Mutations in an antibody Fv designed against a Streptomyces DUF1272 domain-containing protein

Target sequence: MPLEMRDRCERCGGPLLIQTSSARICSYECTFCVSCSDAMQDTCPHCGGELVTRPRRAPSATVEPTISHPDR

Starting Fv, with VH and VL each numbered sequentially: VH: EVKLVESGGGLVQPGGSLRLSCATSGFTFSNYHMAWVRQPPGKALEWLAFINSKSDGETTDYSASVKGRFTISRDNSQSILYLQMNTLRAEDSATYYCARYNTGLMALDYWGQGTLVTVSA VL: QVLMTQTPLSLPVSLGDQASISCRSSQSSPYEYGHLEVEWYLQKPGQSPKLLIYKNSNRASGVPDRFSGSGSGTDFTLKISRVEAEDLGVYYCFQMQQSPHTFGGGTKLEIK

Predicted structure:
């Protein structure tokens, strides 16, 4: 399944860009901005697990008219 | 010592444009989210916009009252925050403050003294 | 957008009185484990706002212990146990957990 690319920090509400932001995630994909993750010492407040850097999503090279993602 | 100093306010006609600056010192500017907040004379504070830190990609968001007309930006090399204000209206007349987010406290911990913008014919 | 409603709009007091200021949010935290957290600012006449309380109940550095914050869910309160002349001004609640971040409408603390 593709990584869920959440676009808001779950602590401060700040926008996170899927191509450029260095967002942090836990193993359940709760998503935080770097500033909030640093303030939480890289510890997810929801599960208690580590927060690690989320990979950025590469830009699409082309746009297909009707592309469906695989099911989750 | 953390300092924030706004400038660029003044008298402008409706439909005009103005660019505000917030010069910062005493902290590593690029590490902080920053905000603009305004206060019309005798009225409440109104949050306008923020811009995230360099490491958070400098993403922005705006209040509905200014979205599409105002642009927040930052120059991390000079440690300056900006607000470009276009299509100004009489209701934009206010004192404009810059403020620094502290994400540890979850608060705006330092504020400038403000710069006055007056929009009138 | 989270609306922050403060009451009263004006609070006349005598020095030494207890004062209580209410802030109500239109929504609670959208996150299952999250709690809405509010900040309180005091703006004295002719000055910029200054942080007073953060995360509902924590006093900022240098804030006297006669100030206390409390609340949960959507209802939050700032109390001043014994009002002094230096406490006069306009108090604002603020939330920054959801963008747009939002202030309350303000409460003016003034002498009767």
């Amino acid at each position: 399944m593709p990584l869920e690319m959440r676009d808001r920090c779950e602590r401060c509400g700040g926008p996170l860009l899927i191509q450029t932001s260095s967002a942090r995630i836990c193993s359940y994909e709760c998503t935080f901005c770097v500033s909030c993750s640093d303030a939480m010492q890289d510890t997810c407040p929801h599960c208690g697990g580590e927060l690690v850097t989320r990979p950025r999503r590469a830009p699409s090279a082309t746009v297909e008219p009707t592309i469906s993602h695989p099911d989750r | 010592e953390v300092k924030l100093v706004e400038s660029g306010g003044g008298l402008v006609q409706p439909g005009g444009s103005l660019r505000l600056s917030c010069a910062t010192s005493g902290f590593t500017f690029s590490n902080y989210h920053m905000a603009w907040v305004r206060q019309p004379p005798g009225k409440a504070l109104e949050w306008l916009a923020f811009i995230n830190s360099k490491s958070d990609g400098e993403t922005t968001d705006y209040s509905a009252s200014v979205k599409g007309r105002f642009t927040i930006s930052r120059d991390n090399s000079q440690s300056i925050l900006y607000l470009q204000m276009n299509t100004l209206r009489a209701e934009d007349s206010a004192t404009y403050y810059c403020a620094r987010y502290n994400t540890g406290l979850m608060a705006l911990d330092y504020w400038g003294q403000g710069t006055l913008v007056t929009v009138s014919a | 957008q989270v609306l922050m409603t403060q009451t009263p709009l004006s609070l006349p007091v005598s020095l030494g009185d207890q004062a209580s200021i209410s802030c109500r949010s239109s929504q609670s935290s959208p996150y299952e484990y999250g709690h809405l957290e509010v900040e309180w600012y005091l703006q004295k006449p002719g000055q910029s706002p200054k942080l007073l309380i953060y995360k509902n109940s924590n006093r900022a550095s240098g804030v006297p212990d006669r100030f206390s914050g409390s609340g949960s869910g959507t209802d939050f309160t700032l109390k001043i146990s014994r009002v002094e002349a230096e406490d006069l001004g306009v108090y604002y609640c603020f939330q920054m957990q959801q963008s747009p971040h939002t202030f309350g409408g303000g409460t003016k603390l003034e002498i009767k």

All structures and binding outcomes described here come from computation, and none has been measured.

1. Mutating VL Met96 to Thr decreases predicted affinity relative to the parent, here the starting design. The methionine lies in CDR-L3 and only grazes target Arg11 and Cys12. The variant cannot be placed on the target with confidence, so its contacts offer no explanation. A short, β-branched threonine may support the loop less well than methionine does, but this is conjecture. Met96 is retained.

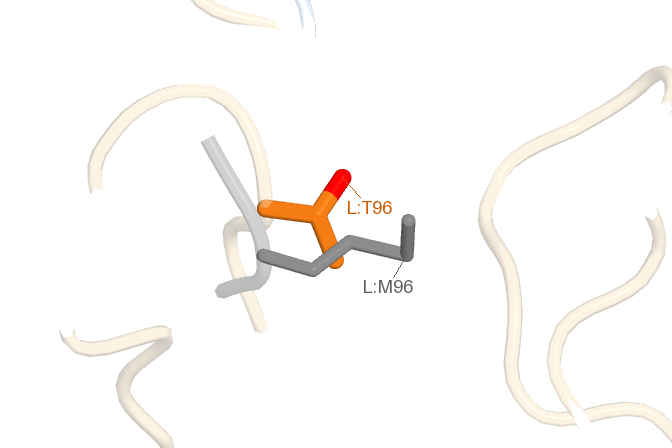
VL Met96 to Thr, with no target residue near enough to draw; the close-ups show old side chains in gray, new ones in orange and target residues in blue. Each close-up shows one of several predicted models, with close polar atoms joined by dashes; the text goes by what most predictions agree on, which may be fewer bonds.

2. With VL Tyr31 changed to Leu, predicted affinity is essentially unchanged. Leucine packs against target Glu10 from CDR-L1, as tyrosine does, although a main-chain hydrogen bond between VL Gln97 and target Gly13 disappears. The Glu10 contact seems to need neither an aromatic ring nor a hydroxyl. The parent stays the same.

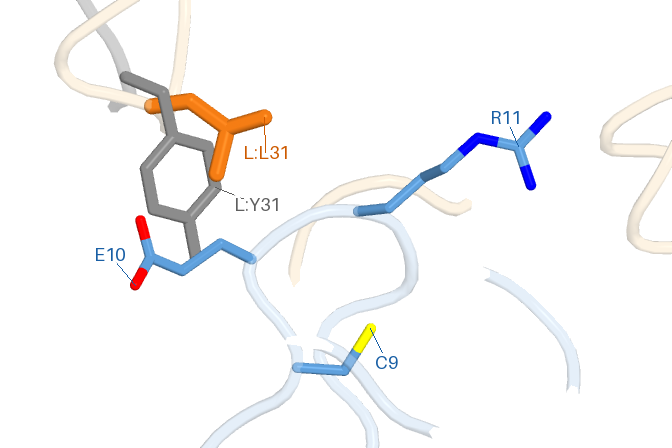
VL Tyr31 to Leu, shown with target Cys9, Glu10 and Arg11.

3. Predicted affinity increases when VH Gly57 becomes Glu. The glycine, in CDR-H2, has no consistent contact with the target, whereas glutamate is long enough to pack against target Thr20. The gain plausibly comes from extending the interface to a polar loop, where a carboxylate can remain partly solvated. This variant becomes the parent.

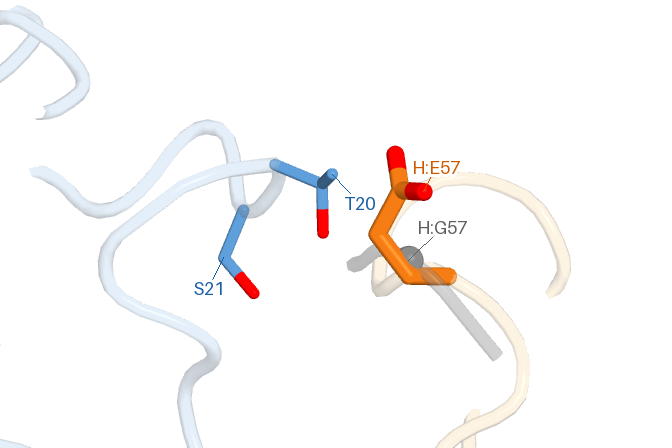
VH Gly57 to Glu, shown with target Thr20 and Ser21.

4. VH Thr103 to Pro, in CDR-H3, also increases predicted affinity. Threonine packs against Ser35 and Cys36 of a target helix and hydrogen-bonds to the Ser35 backbone. Proline gives up that bond, but extends the packing to target Ala39 and preserves the hydrogen bond from its own backbone to target Arg11. Nearby, VH His33 and Phe50 settle against target Cys12, and VH Asn52 bonds to the backbone of target Pro15. In exchange, VH Phe50 leaves Pro15, VH Met106 leaves Cys12, and the bond between VL Gln97 and target Gly13 is lost. The rigid, nonpolar ring probably both fits the helix surface and steadies the loop. Pro103 is carried forward.

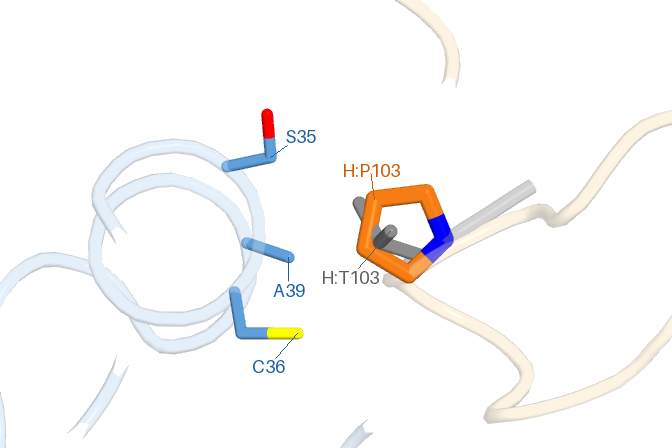
VH Thr103 to Pro, shown with target Ser35, Cys36 and Ala39.

5. Replacing VH Tyr101 with Trp lowers predicted affinity. This CDR-H3 tyrosine packs against target Cys12, and tryptophan keeps that contact while also reaching target Cys36. However, the backbones of VH Pro103 and Gly104 lose their hydrogen bonds to target Arg11, and Pro103 comes away from Cys36. The larger ring appears to gain its contact by displacing the rest of the loop. The mutation is discarded.

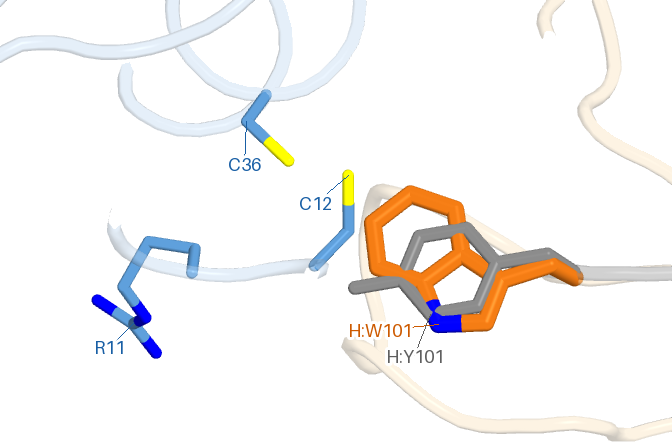
VH Tyr101 to Trp, shown with target Arg11, Cys12 and Cys36.

6. Mutation of VH Tyr101 to Gln brings a large decrease in predicted affinity. Glutamine makes only marginal contact with target Cys12, and VH His33 and Phe50 lose their hold on it too. VH Asn52 no longer bonds to target Pro15. The contacts that proline displaced in variant 4 return, but do not compensate. A flexible polar amide seems a poor substitute for a ring lying against the cysteine sulfur, and tyrosine stays.

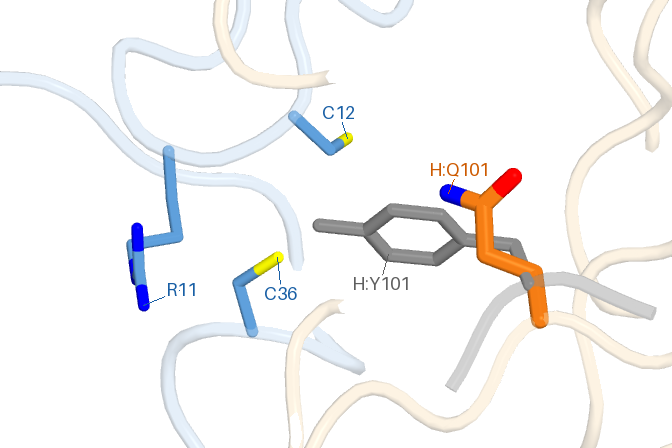
VH Tyr101 to Gln, shown with target Arg11, Cys12 and Cys36.

7. VH Tyr101 to Leu decreases predicted affinity, though less severely than glutamine. Leucine scarcely reaches target Cys12, VH Phe50 also leaves that residue, and the CDR-H3 backbone bonds to target Arg11 are lost. New packing of VH Met106 on target Cys12 and Cys36, and of Phe50 on target Pro15, is not enough. Together, the three substitutions suggest that this site needs a flat ring of about tyrosine's size, and that hydrophobicity alone is insufficient. The parent keeps Tyr101.

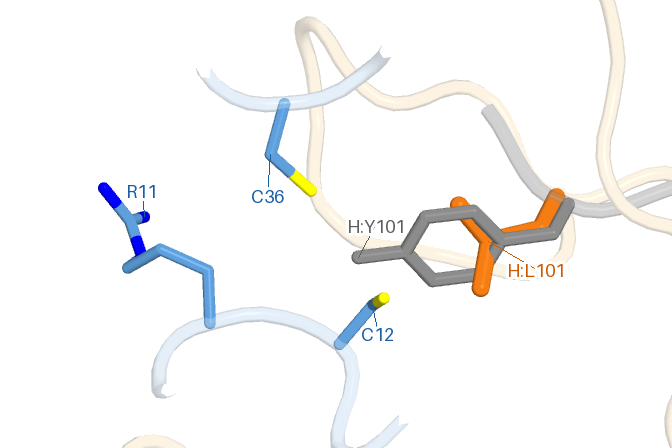
VH Tyr101 to Leu, shown with target Arg11, Cys12 and Cys36.

8. Changing VL Gly34 to Ala leaves predicted affinity about where it was. The added methyl group turns a glancing contact between CDR-L1 and target His46 into packing. So small an addition, probably at the rim of the interface, appears to contribute little, and it is not adopted.

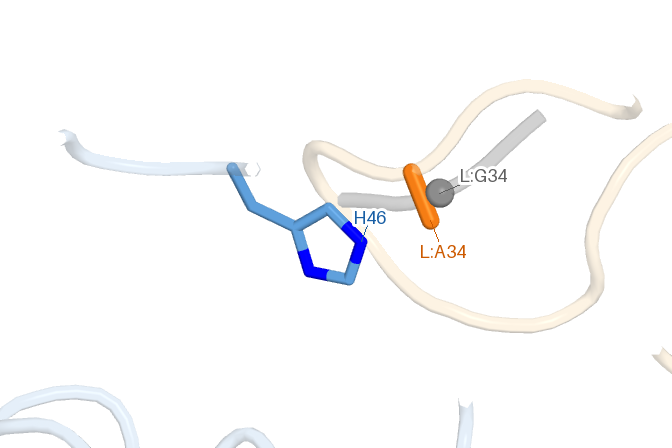
VL Gly34 to Ala, shown with target His46.

9. VL Ser99 to Gly raises predicted affinity. The CDR-L3 serine brushes target Arg8 and Gly13, and glycine brushes only Arg8, so direct contacts do not account for the result. Elsewhere, VH His33 gains packing on target Cys33, VH Tyr101 on target Cys36 and VL Gln97 on target Arg11, while VH Thr59 loses its hydrogen bond to the target Pro15 backbone. Glycine's small size and conformational freedom may let the Fv seat differently. This variant is the new parent.

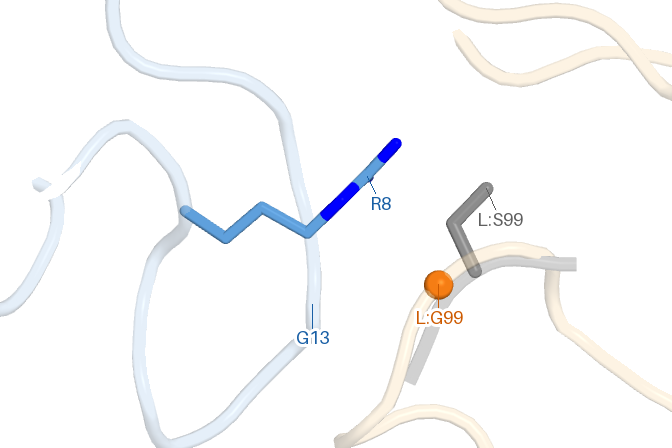
VL Ser99 to Gly, shown with target Arg8 and Gly13.

10. Predicted affinity falls sharply when VH His33 is mutated to Asp. From CDR-H1, the histidine packs against target Cys12 and Cys33, whereas aspartate only skims Cys12 and Ser35. CDR-H2 suffers as well: VH Asn52 and Ser53 lose their hydrogen bonds to target Pro15 and Ser35, respectively, and VH Glu57 stops packing on target Ser21. New bonds to target Pro15, His46 and Gly13 do not offset this. The likely cost is the exchange of a ring for a short, charged group that is hard to desolvate beside the cysteines. His33 remains.

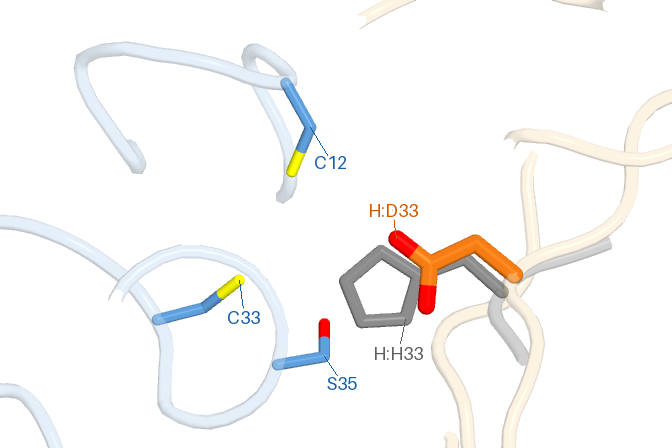
VH His33 to Asp, shown with target Cys12, Cys33 and Ser35.

11. The mutation of VH Asn52 to Met produces an increase in predicted affinity. Asparagine, in CDR-H2, hydrogen-bonds to the target Pro15 backbone, while methionine instead packs against target Cys12, Gly14 and Cys33. VH His33 gives up its contact with Cys33. VH Glu57 also shifts, losing its packing on target Ser21 and its bond to the Ser22 backbone, but packing on Thr20 and hydrogen-bonding to that residue and to the Ser21 backbone. A flexible, nonpolar thioether probably suits this sulfur-rich surface well enough to outweigh the lost asparagine bond. Met52 joins the parent.

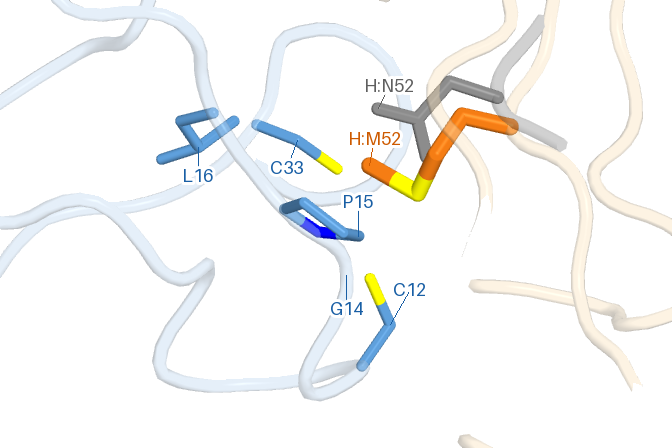
VH Asn52 to Met, shown with target Cys12, Gly14, Pro15, Leu16 and Cys33.

12. VL Tyr31 to Asp has no appreciable effect on predicted affinity. Packing against target Glu10 is replaced by the close approach of two negative charges, which would ordinarily be unfavorable. Since both leucine and aspartate are tolerated, the position may be exposed enough for water to screen the repulsion. The parent is unchanged.

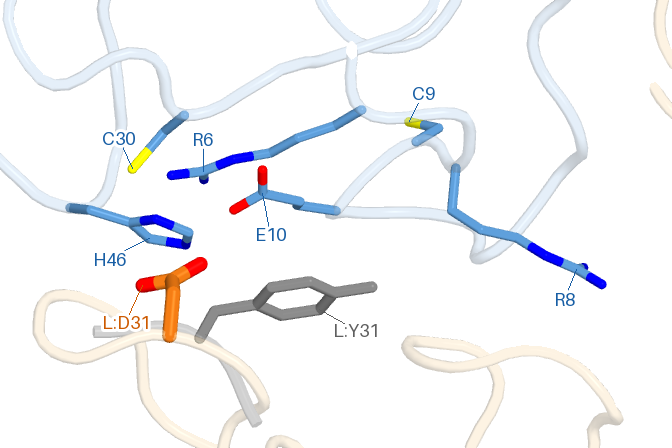
VL Tyr31 to Asp, shown with target Glu10 and the nearby Arg6, Arg8, Cys9, Cys30 and His46.

13. Predicted affinity holds steady when VL Gly34 becomes Pro. The faint contact with target His46 vanishes, and VL Tyr31 picks up packing on target Arg6. Glycine, alanine and proline thus perform alike despite very different backbone preferences, which suggests that the interface depends little on this position. Glycine is kept.

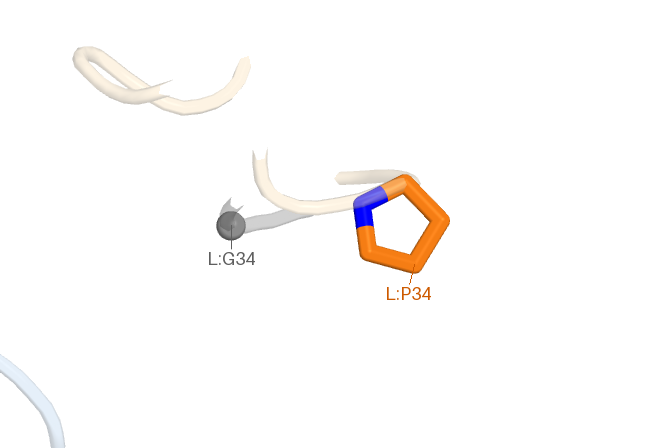
VL Gly34 to Pro, with the old binder superposed on the new pose and no target residue near enough to draw.

14. Substituting Leu for VL Tyr33 gives much the same predicted affinity as the parent. The CDR-L1 tyrosine packs on target His46, and leucine adds target Tyr28 and Cys30. Further packing appears between VH Tyr101 and target Cys36, VL Tyr31 and target Arg6, and VL Gln97 and target Arg11. Why these gains bring no benefit is unclear from the structure, and the mutation is not taken up.

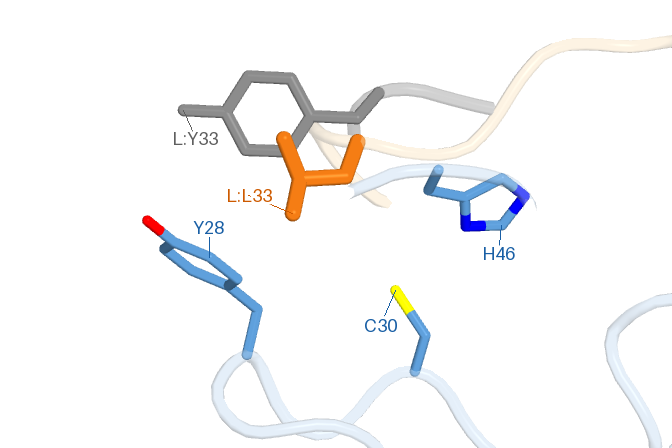
VL Tyr33 to Leu, shown with target Tyr28, Cys30 and His46.

15. With VH Ser53 mutated to Tyr, predicted affinity decreases. The CDR-H2 serine hydrogen-bonds to target Ser35, whereas tyrosine merely packs against it. VH Asp56 also loses a bond to Ser35, VH Ser55 comes off target Val34, and VH Glu57 loses its bond to target Thr20. Added packing by VH His33, Glu57 and Tyr101 does not make up the difference. The bulky ring probably disrupts a close-fitting polar network at the target helix, so serine is retained.

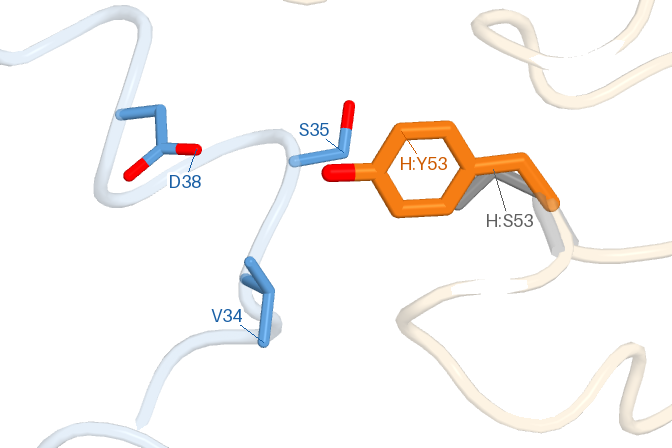
VH Ser53 to Tyr, shown with target Val34, Ser35 and Asp38.

The best design overall is variant 11, which combines VH Asn52 to Met, Gly57 to Glu and Thr103 to Pro with VL Ser99 to Gly. Its predicted affinity is far higher than that of the starting Fv, and its interface is modelled with confidence.

Final sequence: VH: EVKLVESGGGLVQPGGSLRLSCATSGFTFSNYHMAWVRQPPGKALEWLAFIMSKSDEETTDYSASVKGRFTISRDNSQSILYLQMNTLRAEDSATYYCARYNPGLMALDYWGQGTLVTVSA VL: QVLMTQTPLSLPVSLGDQASISCRSSQSSPYEYGHLEVEWYLQKPGQSPKLLIYKNSNRASGVPDRFSGSGSGTDFTLKISRVEAEDLGVYYCFQMQQGPHTFGGGTKLEIK

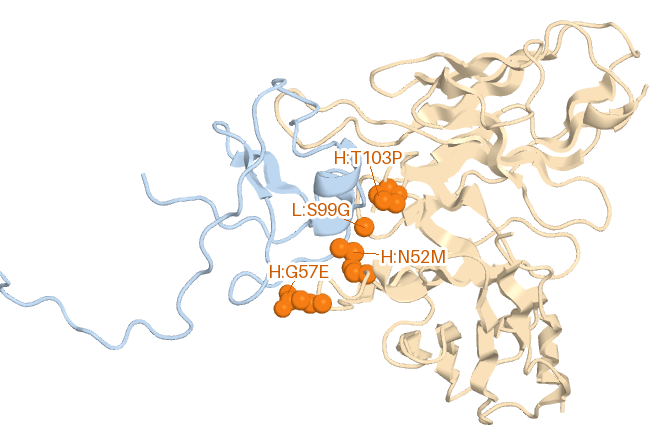
The final complex, with the target in pale blue, the Fv in pale orange and the side chains that differ from the start as orange spheres.

For this target, the predictions favor a binder whose VH loops cover Cys12 and the neighboring Gly14, Cys33 and Cys36. The preferred side chains are rings at VH His33 and Tyr101, a flexible nonpolar one at VH Met52 and a compact, rigid one at VH Pro103. VH Phe50 also contributes packing, although it is not varied here. Around this center, the models favor polar partners: a small hydroxyl at VH Ser53, alongside Asp56, for target Ser35; a long side chain at VH Glu57 for target Thr20 and Ser21; and the backbone of VH Pro103 and Gly104 for target Arg11. A salt bridge from VH Asp61 to target Arg8 is present in both the starting and final models.

In VL, the predictions favor glycine at 99 and methionine over threonine at 96, and are indifferent to the mutations tried at 31, 33 and 34. The changes to avoid, on this computed evidence, are a short acidic residue at VH 33, a larger or non-aromatic residue at VH 101, and bulk at VH 53. Extra contacts are not expected to help when they disturb the packing on target Cys12 or the hydrogen bonds around it.